The target is a ribosomal protein eL8/eL30/eS12/Gadd45 domain-containing protein.

Target sequence: MLSEEIQSAVKGKNAVIGYKESVKFIKLSSPKLIVVANNIQQEKREEIEQNAKLSKSGFEIFEGTSRELGTFCGVPYPVSVLVVKG

Starting antibody Fv, with each chain numbered sequentially: VH: EVQLVQSGAEVKKPGSSVKVSCKASGGTFSDYAISWVRQAPGQGLEWMGGISLLIGLTNYAQKFQGRVTITADESTSTAYMELSSLRSEDTAVYYCARNLEYGSSTNTGFGSWGQGTLVTVSS VL: NFMLTQPHSVSESPGKTVTISCTRSSGSFGGGKVYWYQQRPGSAPTTVIYRGNKRLSGVPDRFSGSIDSSSNSASLTISGLKTEDEADYYCQSRDFFLGVAVFGGGTKLTVL

Predicted starting complex, target first:
């Protein structure tokens, strides 16, 4: 299950959580999977999606808002982007 | 636009297996998930499963779990669907379909469809 | 899993407008994760609408899609109906957590 892989990566400290930290990691590395909340600004989503394509990283739009993605990850704040490290 | 070309029609006996191929051209094969969808005569579309080489993920509909195997060969840009323990209700047209958008198997719906492969299961 | 319910058939005269509904039994369509396919007799399906309301390249602008969150339903609307629009139409959505695709039962559109 993709959802279980995301949660396992978060619990195992194999994830980068948050917009700024995730964008930095994407630019410096080739992540396994990039996940964006469905309410992310379109321009930001398109930039991240293009970077995913260039780095051959997986790309998913989470079926929920940044608040729901934060809850899914077990953090008390909204998460617009997260990365599963390779 | 990517083109998906499937293998030809098959006639099978109950209890046997069938393996249908789907060759993709005109795109980067591993960047998009490939799914298999079947349609029994006079019936609707039924998703069987899909594969994403990008993240190494294969998903199956619960109904087909244990009977269906979906694989892909990147070097030939070909996906395969094998269905075992065939019965008469498996008579259908089997379609391969590629995701419309870049990403893993859960990212989007389908953009391109193969021409279909009729599999007839009769005793 | 959830189910997608479509009317079995709809009909309308050329030049008029028809709407095909697709109701989701549980969960939401979230983020416009609804896709519409057209299938003419004897042919493979073709994609018409993606992400709820976006037309695939080459699809006439008389085809449109929408989502009504209050009724948890999606709609495909075809205006200026033509005889060539006579086909079966399927909605499709996905379950992100299970990683599966779900089709509606299909709607036969007849152009009288």
């Amino acid at each position: 299950m993709l959802s279980e892989e995301i949660q396992s990566a978060v619990k195992g400290k194999n994830a980068v959580i948050g917009y700024k930290e995730s964008v930095k990691f994407i630019k410096l590395s080739s992540p396994k999977l990039i996940v964006v909340a469905n309410n992310i600004q379109q321009e930001k989503r398109e930039e991240i999606e293009q970077n995913a394509k260039l780095s051959k990283s997986g790309f998913e739009i989470f079926e929920g808002t940044s608040r729901e993605l934060g809850t899914f990850c077990g953090v008390p704040y909204p998460v617009s982007v997260l990365v599963v490290k390779g | 636009e990517v083109q998906l070309v499937q293998s030809g029609a098959e006639v099978k006996k109950p209890g046997s297996s069938v393996k249908v191929s789907c060759k993709a051209s005109g795109g980067t094969f591993s960047d998009y998930a490939i799914s298999w969808v079947r349609q029994a005569p006079g019936q609707g579309l039924e998703w069987m499963g899909g594969i994403s080489l990008l993240i190494g993920l294969t998903n199956y509909a619960q109904k087909f779990q244990g009977r269906v195997t979906i694989t892909a060969d990147e070097s030939t840009s070909t996906a395969y669907m094998e269905l075992s323990s065939l019965r008469s209700e498996d008579t259908a047209v089997y379609y391969c379909a590629r995701n419309l958008e870049y990403g893993s198997s859960t990212n989007t719906g389908f953009g391109s469809w193969g021409q279909g492969t009729l599999v007839t299961v009769s005793s | 899993n959830f189910m997608l319910t479509q009317p079995h058939s709809v009909s309308e005269s050329p030049g008029k407008t028809v709407t095909i509904s697709c109701t989701r039994s549980s969960g939401s369509f979230g983020g416009g994760k609804v896709y519409w396919y057209q299938q003419r007799p004897g042919s493979a399906p073709t994609t018409v609408i993606y992400r709820g309301n976006k037309r695939l390249s080459g699809v006439p602008d008389r085809f449109s899609g929408s989502i009504d969150s209050s009724s948890n339903s999606a709609s495909l609307t075809i205006s200026g109906l033509k005889t060539e629009d006579e086909a079966d139409y399927y909605c499709q959505s996905r379950d992100f957590f299970l990683g599966v695709a779900v089709f509606g039962g299909g709607t036969k559109l007849t152009v009288l």

All structures and changes in affinity described here are computed predictions rather than measurements.

## Mutant 1

The edits are light Phe96Val and Phe97Leu. Phe96 lies against target Glu60, Phe62 and Glu63, and Phe97 against target Phe62 and Phe72. Predicted affinity decreases, so the starting design remains the baseline.

Leu97 keeps both aromatic neighbours, but Val96 loses target Phe62 and a backbone hydrogen bond to Glu63. Valine may be too short for this hydrophobic patch, although either edit could contribute.

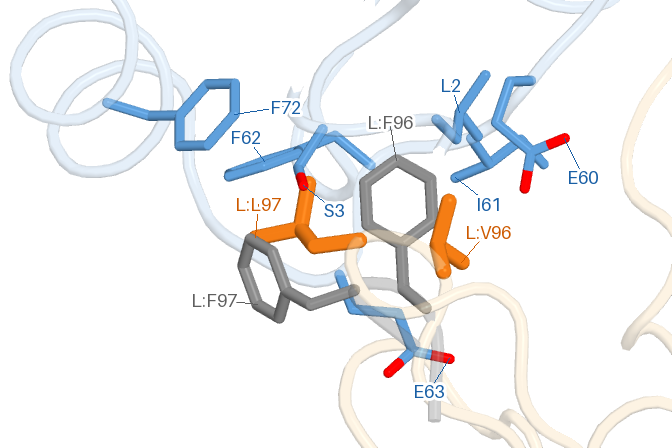
Light Phe96Val and Phe97Leu near target Phe62, Glu63 and Phe72, with old side chains gray, new ones orange and target residues blue. Here and below, any dashes link polar atoms that lie close in one sampled model; the discussion ignores those that don't recur across predictions.

## Mutant 2

Light Lys33Phe is paired with light Phe97Tyr. Lys33 rests on target Ile61 and Glu63, while Phe97 meets target Phe62 and Phe72. Predicted affinity increases, and both edits enter the baseline.

Phe33 covers the same residues as the lysine, perhaps with a better hydrophobic match to target Ile61. Tyr97 keeps target Phe72 and a backbone hydrogen bond to Ser3 but loses Phe62, so the contacts alone do not explain the gain.

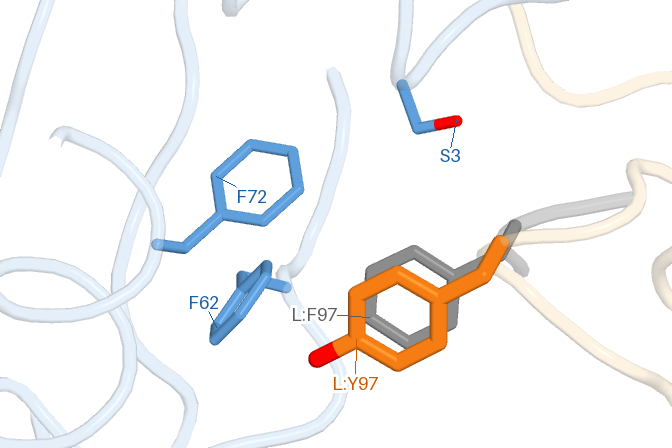
Light Phe97Tyr beside target Ser3, Phe62 and Phe72.

## Mutant 3

Light Arg94Asp accompanies the reversion light Tyr97Phe. Arg94 forms salt bridges with target Glu60 and Glu63 and hydrogen-bonds to the Ile61 backbone; Tyr97 touches target Phe72. Predicted affinity decreases, and the baseline stands.

Phe97 regains target Phe62, but Asp94 loses the arginine's bonds and puts a negative charge near target Glu63. Trading attraction for repulsion is the likely cost.

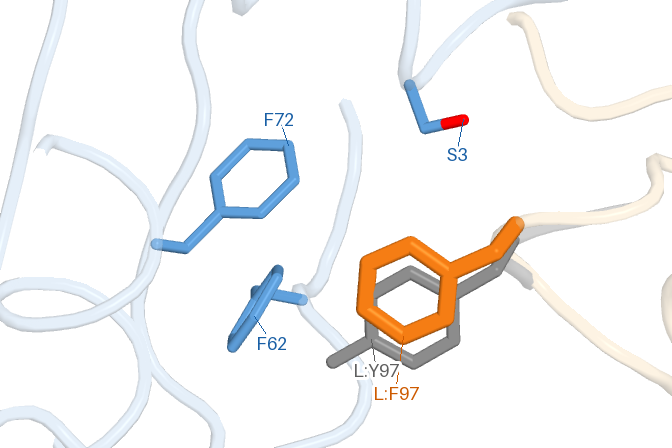
Light Tyr97Phe with target Ser3, Phe62 and Phe72.

## Mutant 4

Light Arg94Asn and Tyr97Leu replace the same residues, which engage the target's two glutamates and Phe72, respectively. The pair decreases predicted affinity and is dropped.

Leu97 still reaches target Phe72, whereas Asn94 only grazes target Glu63. A neutral amide avoids repulsion but cannot form salt bridges, suggesting that the positive charge itself is useful.

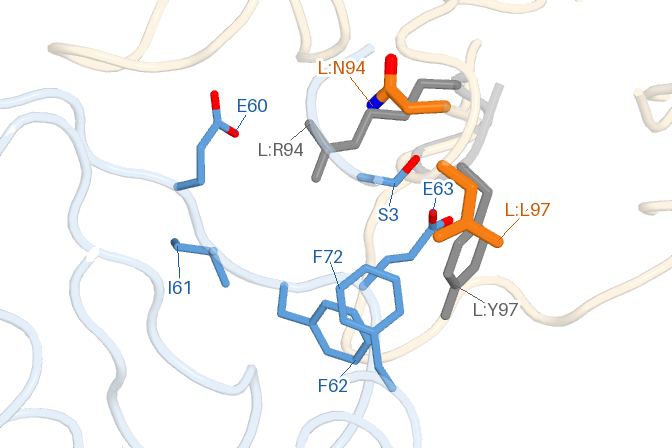
Light Arg94Asn and Tyr97Leu near target Glu60, Glu63 and Phe72.

## Mutant 5

This mutant combines heavy Ser104Lys and light Gly30Arg. Ser104 hydrogen-bonds to the backbone of target Phe59, and Gly30 just brushes target Glu63. With an increase in predicted affinity, it becomes the baseline.

Lys104 keeps a bond to that backbone and lies along target Phe59, Glu60 and Ile61. Arg30 rests against target Glu63 and forms a salt bridge with Glu68. Long, positive side chains plausibly suit this acidic surface, though their separate contributions are unknown.

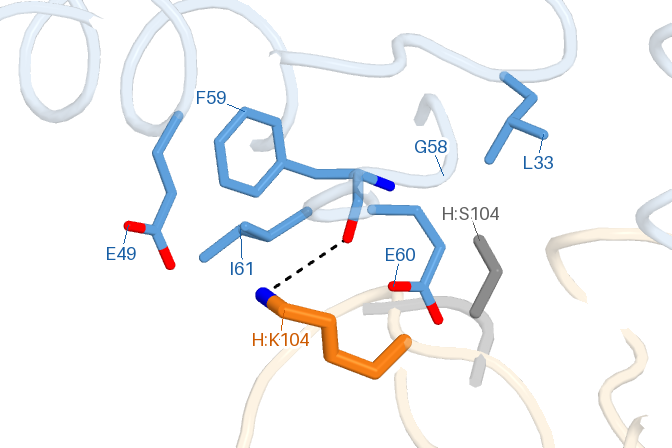
Heavy Ser104Lys alongside target Phe59, Glu60 and Ile61.

## Mutant 6

Next come heavy Asn59Leu and Tyr102Gln. Asn59 scarcely reaches target Met1. Tyr102 sits against target Ala52, Lys53 and Ser57, hydrogen-bonding to the backbones of Ala52 and Ser57. Predicted affinity decreases sharply, and neither edit is kept.

Leu59 remains peripheral, while Gln102 retains only the contact with target Lys53. Glutamine probably cannot reproduce tyrosine's combination of a broad ring and a well-placed hydroxyl.

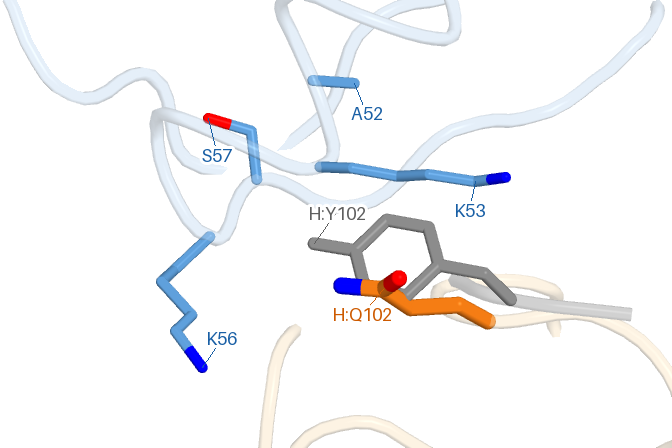
Heavy Tyr102Gln beside target Ala52, Lys53 and Ser57.

## Mutant 7

Heavy Ile55Trp is combined with light Arg94Asn. Ile55 lightly contacts target Leu2, Lys32, Leu33 and Gly58, and Arg94 bridges target Glu60 and Glu63. A large decrease in predicted affinity leaves the baseline unchanged.

The complex cannot be modelled reliably, so the new contacts are unknown. Asn94 appears in mutant 4 with a milder loss, which hints that the bulky tryptophan fits poorly, although the backgrounds differ.

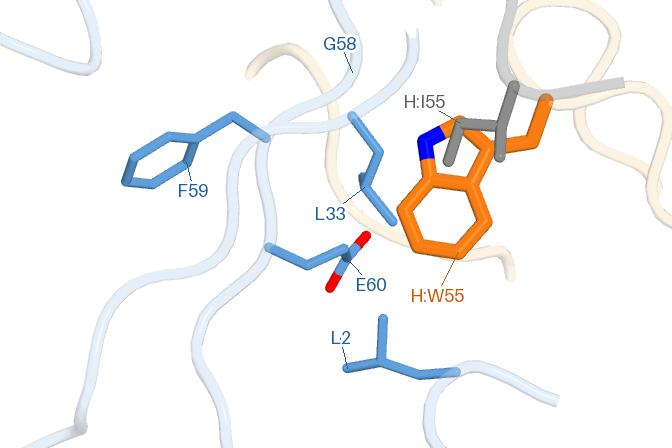
Heavy Ile55Trp with target Leu2, Leu33 and Gly58.

## Mutant 8

Heavy Ile55Glu and light Phe96Arg each introduce a charge. Ile55 sits loosely by target Lys32 and Leu33, while Phe96 now contacts target Leu2, Ser3, Ile6, Glu60, Phe62 and Glu63. Predicted affinity decreases greatly, and the edits are discarded.

No dependable binding arrangement emerges. Despite nearby opposite charges, both sites have hydrophobic neighbours, where shedding the water around a charged group may be costly.

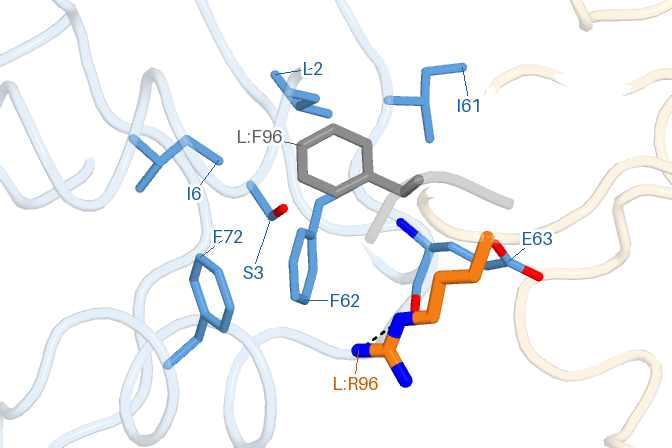
Light Phe96Arg near target Leu2, Ile6, Phe62 and Glu63.

## Mutant 9

Light Arg30Phe and Phe96Arg exchange side chains between two loops. Arg30 pairs with target Glu68, and Phe96 covers the patch around target Phe62. Predicted affinity decreases steeply, so the baseline holds.

The antibody's placement is too uncertain to assign contacts. Because net charge and composition are unchanged, the location of each kind of side chain appears to be what matters.

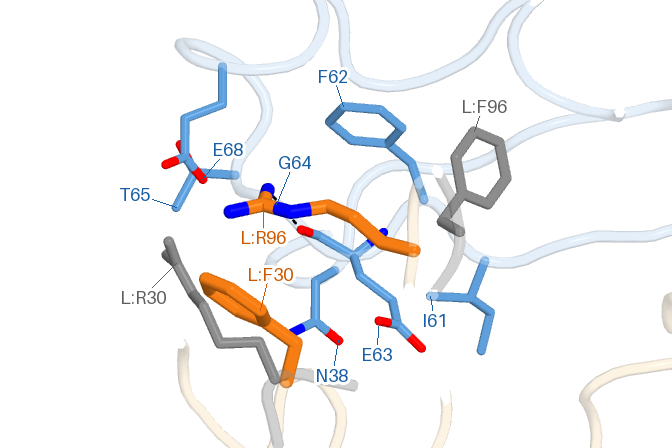
Light Arg30Phe and Phe96Arg with target Phe62, Glu63 and Glu68.

## Mutant 10

The edits are heavy Asp31Tyr and light Arg51Thr. Asp31 makes a salt bridge with target Lys56, and Arg51 skims target Ile61. Together they decrease predicted affinity and are set aside.

Tyr31 leans on target Lys56 without pairing its charge, and Thr51 has no consistent contact. Heavy Lys104 also loses its hydrogen bond to target Phe59. The new packing apparently fails to repay these polar losses.

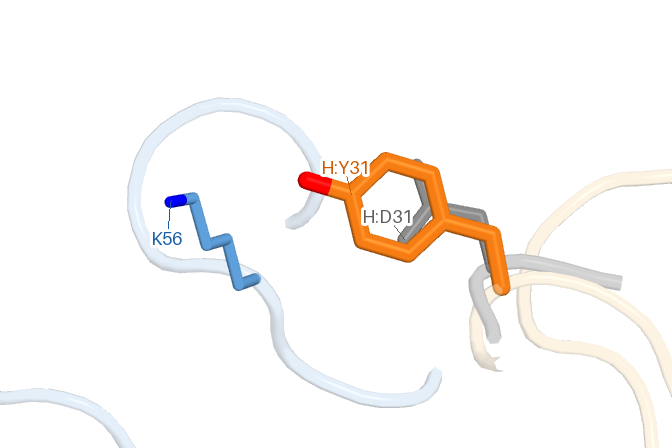
Heavy Asp31Tyr next to target Lys56.

## Mutant 11

Heavy Leu54Ile comes with light Arg94Asp. Leu54 touches target Lys56 and Ser57, and Arg94 pairs with target Glu60 and Glu63. The result is a large decrease in predicted affinity, and the baseline is retained.

Ile54 preserves the leucine's contacts, but Asp94 faces the like charge of target Glu63. Although light Arg24 picks up a salt bridge to that glutamate, heavy Lys104 loses its hold on target Phe59. The charge reversal is the likelier culprit, though the isoleucine may add to it.

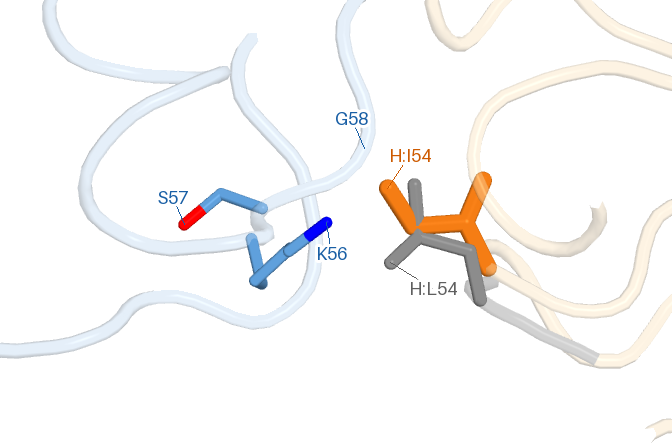
Heavy Leu54Ile beside target Lys56, Ser57 and Gly58.

## Mutant 12

Heavy Thr106Ser is paired with light Gly99Ser. Thr106 has no persistent target contact, and Gly99 only grazes target Met1. Predicted affinity increases, and both serines are carried forward.

Ser106 likewise makes no steady contact, but Ser99 rests on target Met1 and hydrogen-bonds to the Leu2 backbone. Heavy Leu57 gains target Leu2 and Glu5, while light Phe96 gives up some contacts. A better fit to the target's N-terminal segment is a plausible explanation.

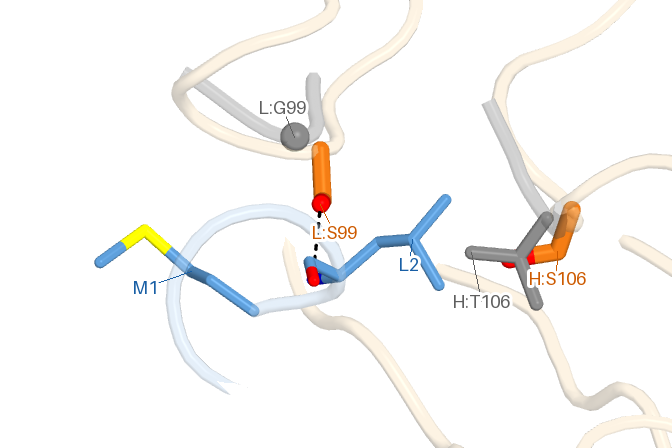
Light Gly99Ser and heavy Thr106Ser, shown with target Met1 and Leu2.

## Mutant 13

Light Arg51Tyr and Phe96Tyr introduce two tyrosines. Arg51 has marginal contact with target Ile61, and Phe96 lies against target Leu2, Glu60, Phe62 and Glu63. Predicted affinity decreases sharply; the baseline stays.

Tyr96 keeps those neighbours, and Tyr51 finds no stable partner. Elsewhere, heavy Lys104 and Ser105 lose hydrogen bonds to target Phe59 and Glu60, and light Phe33 leaves target Ile61. Either edit may disturb the fit along this strand, since the local contacts do not explain so large a loss.

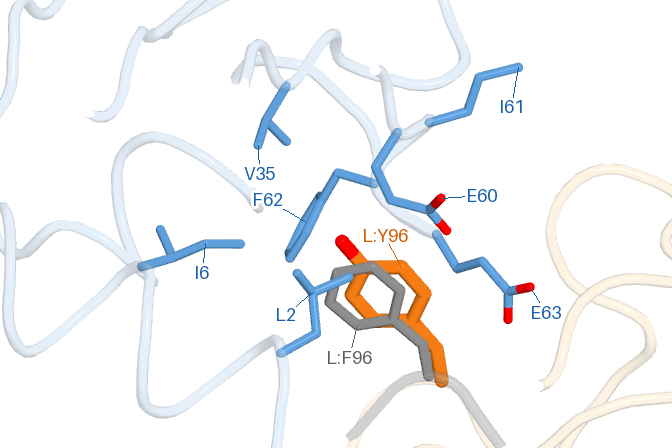
Light Phe96Tyr among target Leu2, Glu60, Phe62 and Glu63.

## Mutant 14

This mutant carries heavy Leu57Val and light Ser99Met. Leu57 contacts target Leu2 and Glu5, while Ser99 touches target Met1 and bonds to the Leu2 backbone. Predicted affinity decreases, so neither edit is adopted.

Val57 hardly reaches target Glu5. Met99 meets target Leu2 without the hydrogen bond, and light Tyr97 loses its bond to target Ser3. Both leucine's reach and serine's hydroxyl may help secure the N-terminal segment.

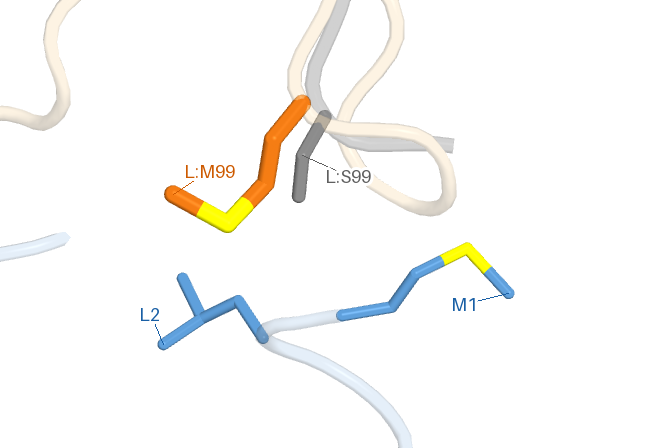
Light Ser99Met near target Met1 and Leu2.

## Mutant 15

Heavy Leu54Ala joins light Phe96Arg. Leu54 spans target Lys56, Ser57 and Gly58, and Phe96's partners include target Leu2 and Phe62. Predicted affinity decreases greatly, leaving the baseline in place.

As with every mutant containing Arg96, no reliable complex is predicted. The recurrence suggests that arginine is a poor substitute for the ring, although it is never tested alone.

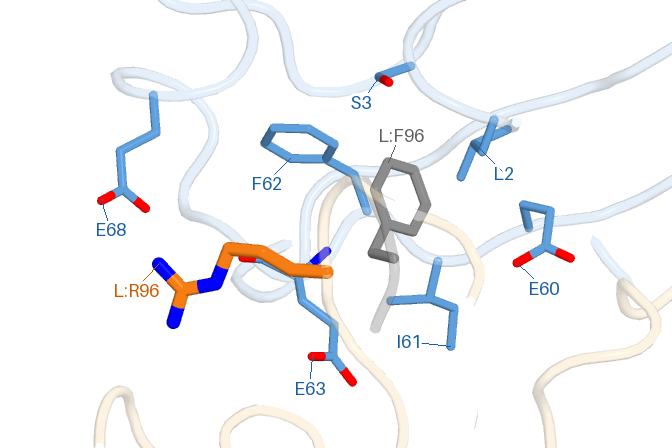
Light Phe96Arg with target Leu2, Glu60, Phe62 and Glu63.

## Mutant 16

The edits are light Arg30Lys and Tyr97Asn. Arg30 engages target Glu63 and Glu68, and Tyr97 now touches both target Phe62 and Phe72. A decrease in predicted affinity follows, and the pair is dropped.

Lys30 preserves the arginine's contacts, including the salt bridge. Asn97 keeps the backbone bond to target Ser3 but loses both phenylalanines, making lost hydrophobic packing the more likely cause.

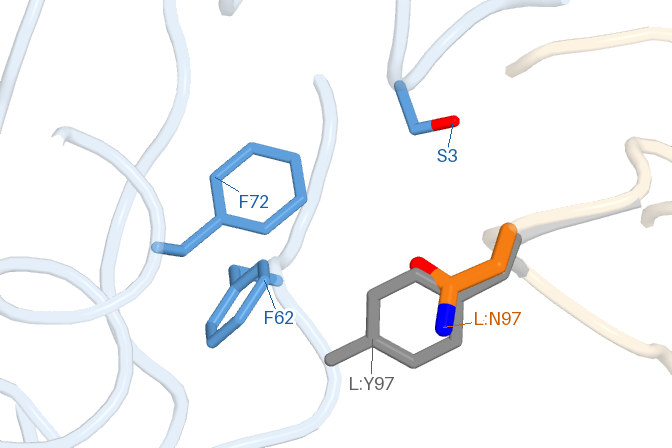
Light Tyr97Asn beside target Ser3, Phe62 and Phe72.

## Mutant 17

Heavy Ile55Gln is combined with light Leu98Gly. Ile55 now rests on target Leu33, and Leu98 brushes target Met1. Predicted affinity decreases steeply, and the baseline is unchanged.

The modelled complex is too uncertain to supply an explanation. Glutamine may suit the hydrophobic contact poorly, or glycine may loosen the loop that carries light Phe96 and Tyr97.

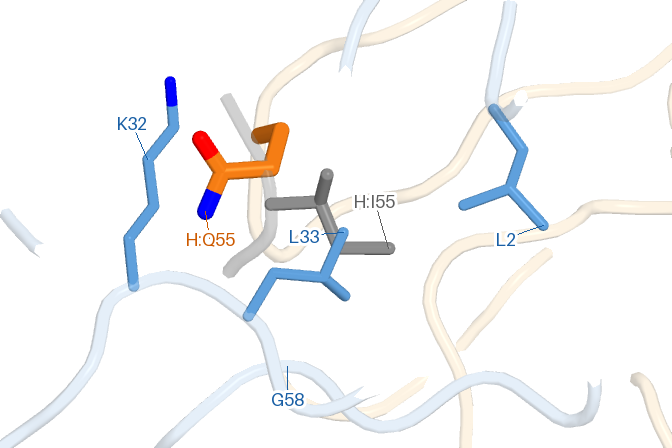
Heavy Ile55Gln with target Leu2, Lys32, Leu33 and Gly58.

## What the predictions favor

The best design is mutant 12, whose predicted affinity is far above that of the start and whose interface is modelled with confidence. It carries heavy Ser104Lys and Thr106Ser with light Gly30Arg, Lys33Phe, Phe97Tyr and Gly99Ser.

Final sequence: VH: EVQLVQSGAEVKKPGSSVKVSCKASGGTFSDYAISWVRQAPGQGLEWMGGISLLIGLTNYAQKFQGRVTITADESTSTAYMELSSLRSEDTAVYYCARNLEYGKSSNTGFGSWGQGTLVTVSS VL: NFMLTQPHSVSESPGKTVTISCTRSSGSFRGGFVYWYQQRPGSAPTTVIYRGNKRLSGVPDRFSGSIDSSSNSASLTISGLKTEDEADYYCQSRDFYLSVAVFGGGTKLTVL

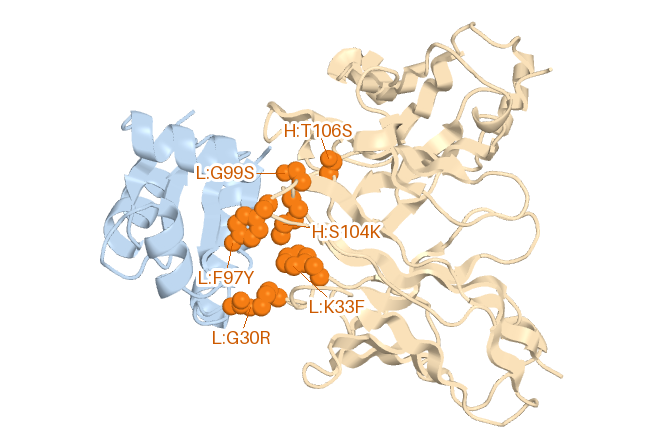
The whole final complex, with the target pale blue, the antibody pale orange and side chains that differ from the start as orange spheres.

Because the edits come in pairs, preferences at single positions are inferences. The predictions favor a binder that follows the target strand from Phe59 to Phe62 and meets the surrounding glutamates with long, positive side chains. Light Arg94 pairs with target Glu60 and Glu63, light Arg30 pairs with target Glu68, and heavy Lys104 lies along the strand, flanked by hydrogen bonds from heavy Gly103 and Ser105. Opposite target Lys56, the favored charge is negative, supplied by heavy Asp31.

Aromatic rings provide much of the packing: light Phe96 and Tyr97 over target Leu2, Phe62 and Phe72, light Phe33 on target Ile61, and heavy Tyr102 against target Ala52 and Lys53. Around them, the predictions favor aliphatic side chains at heavy 54, 55 and 57, and a small hydrogen-bonding residue at light 99.

The changes to avoid, by these predictions, are removing or reversing the charge at light 94, replacing the phenylalanine at light 96, losing the rings at light 97 or heavy 102, and placing a bulky or polar residue at heavy 55.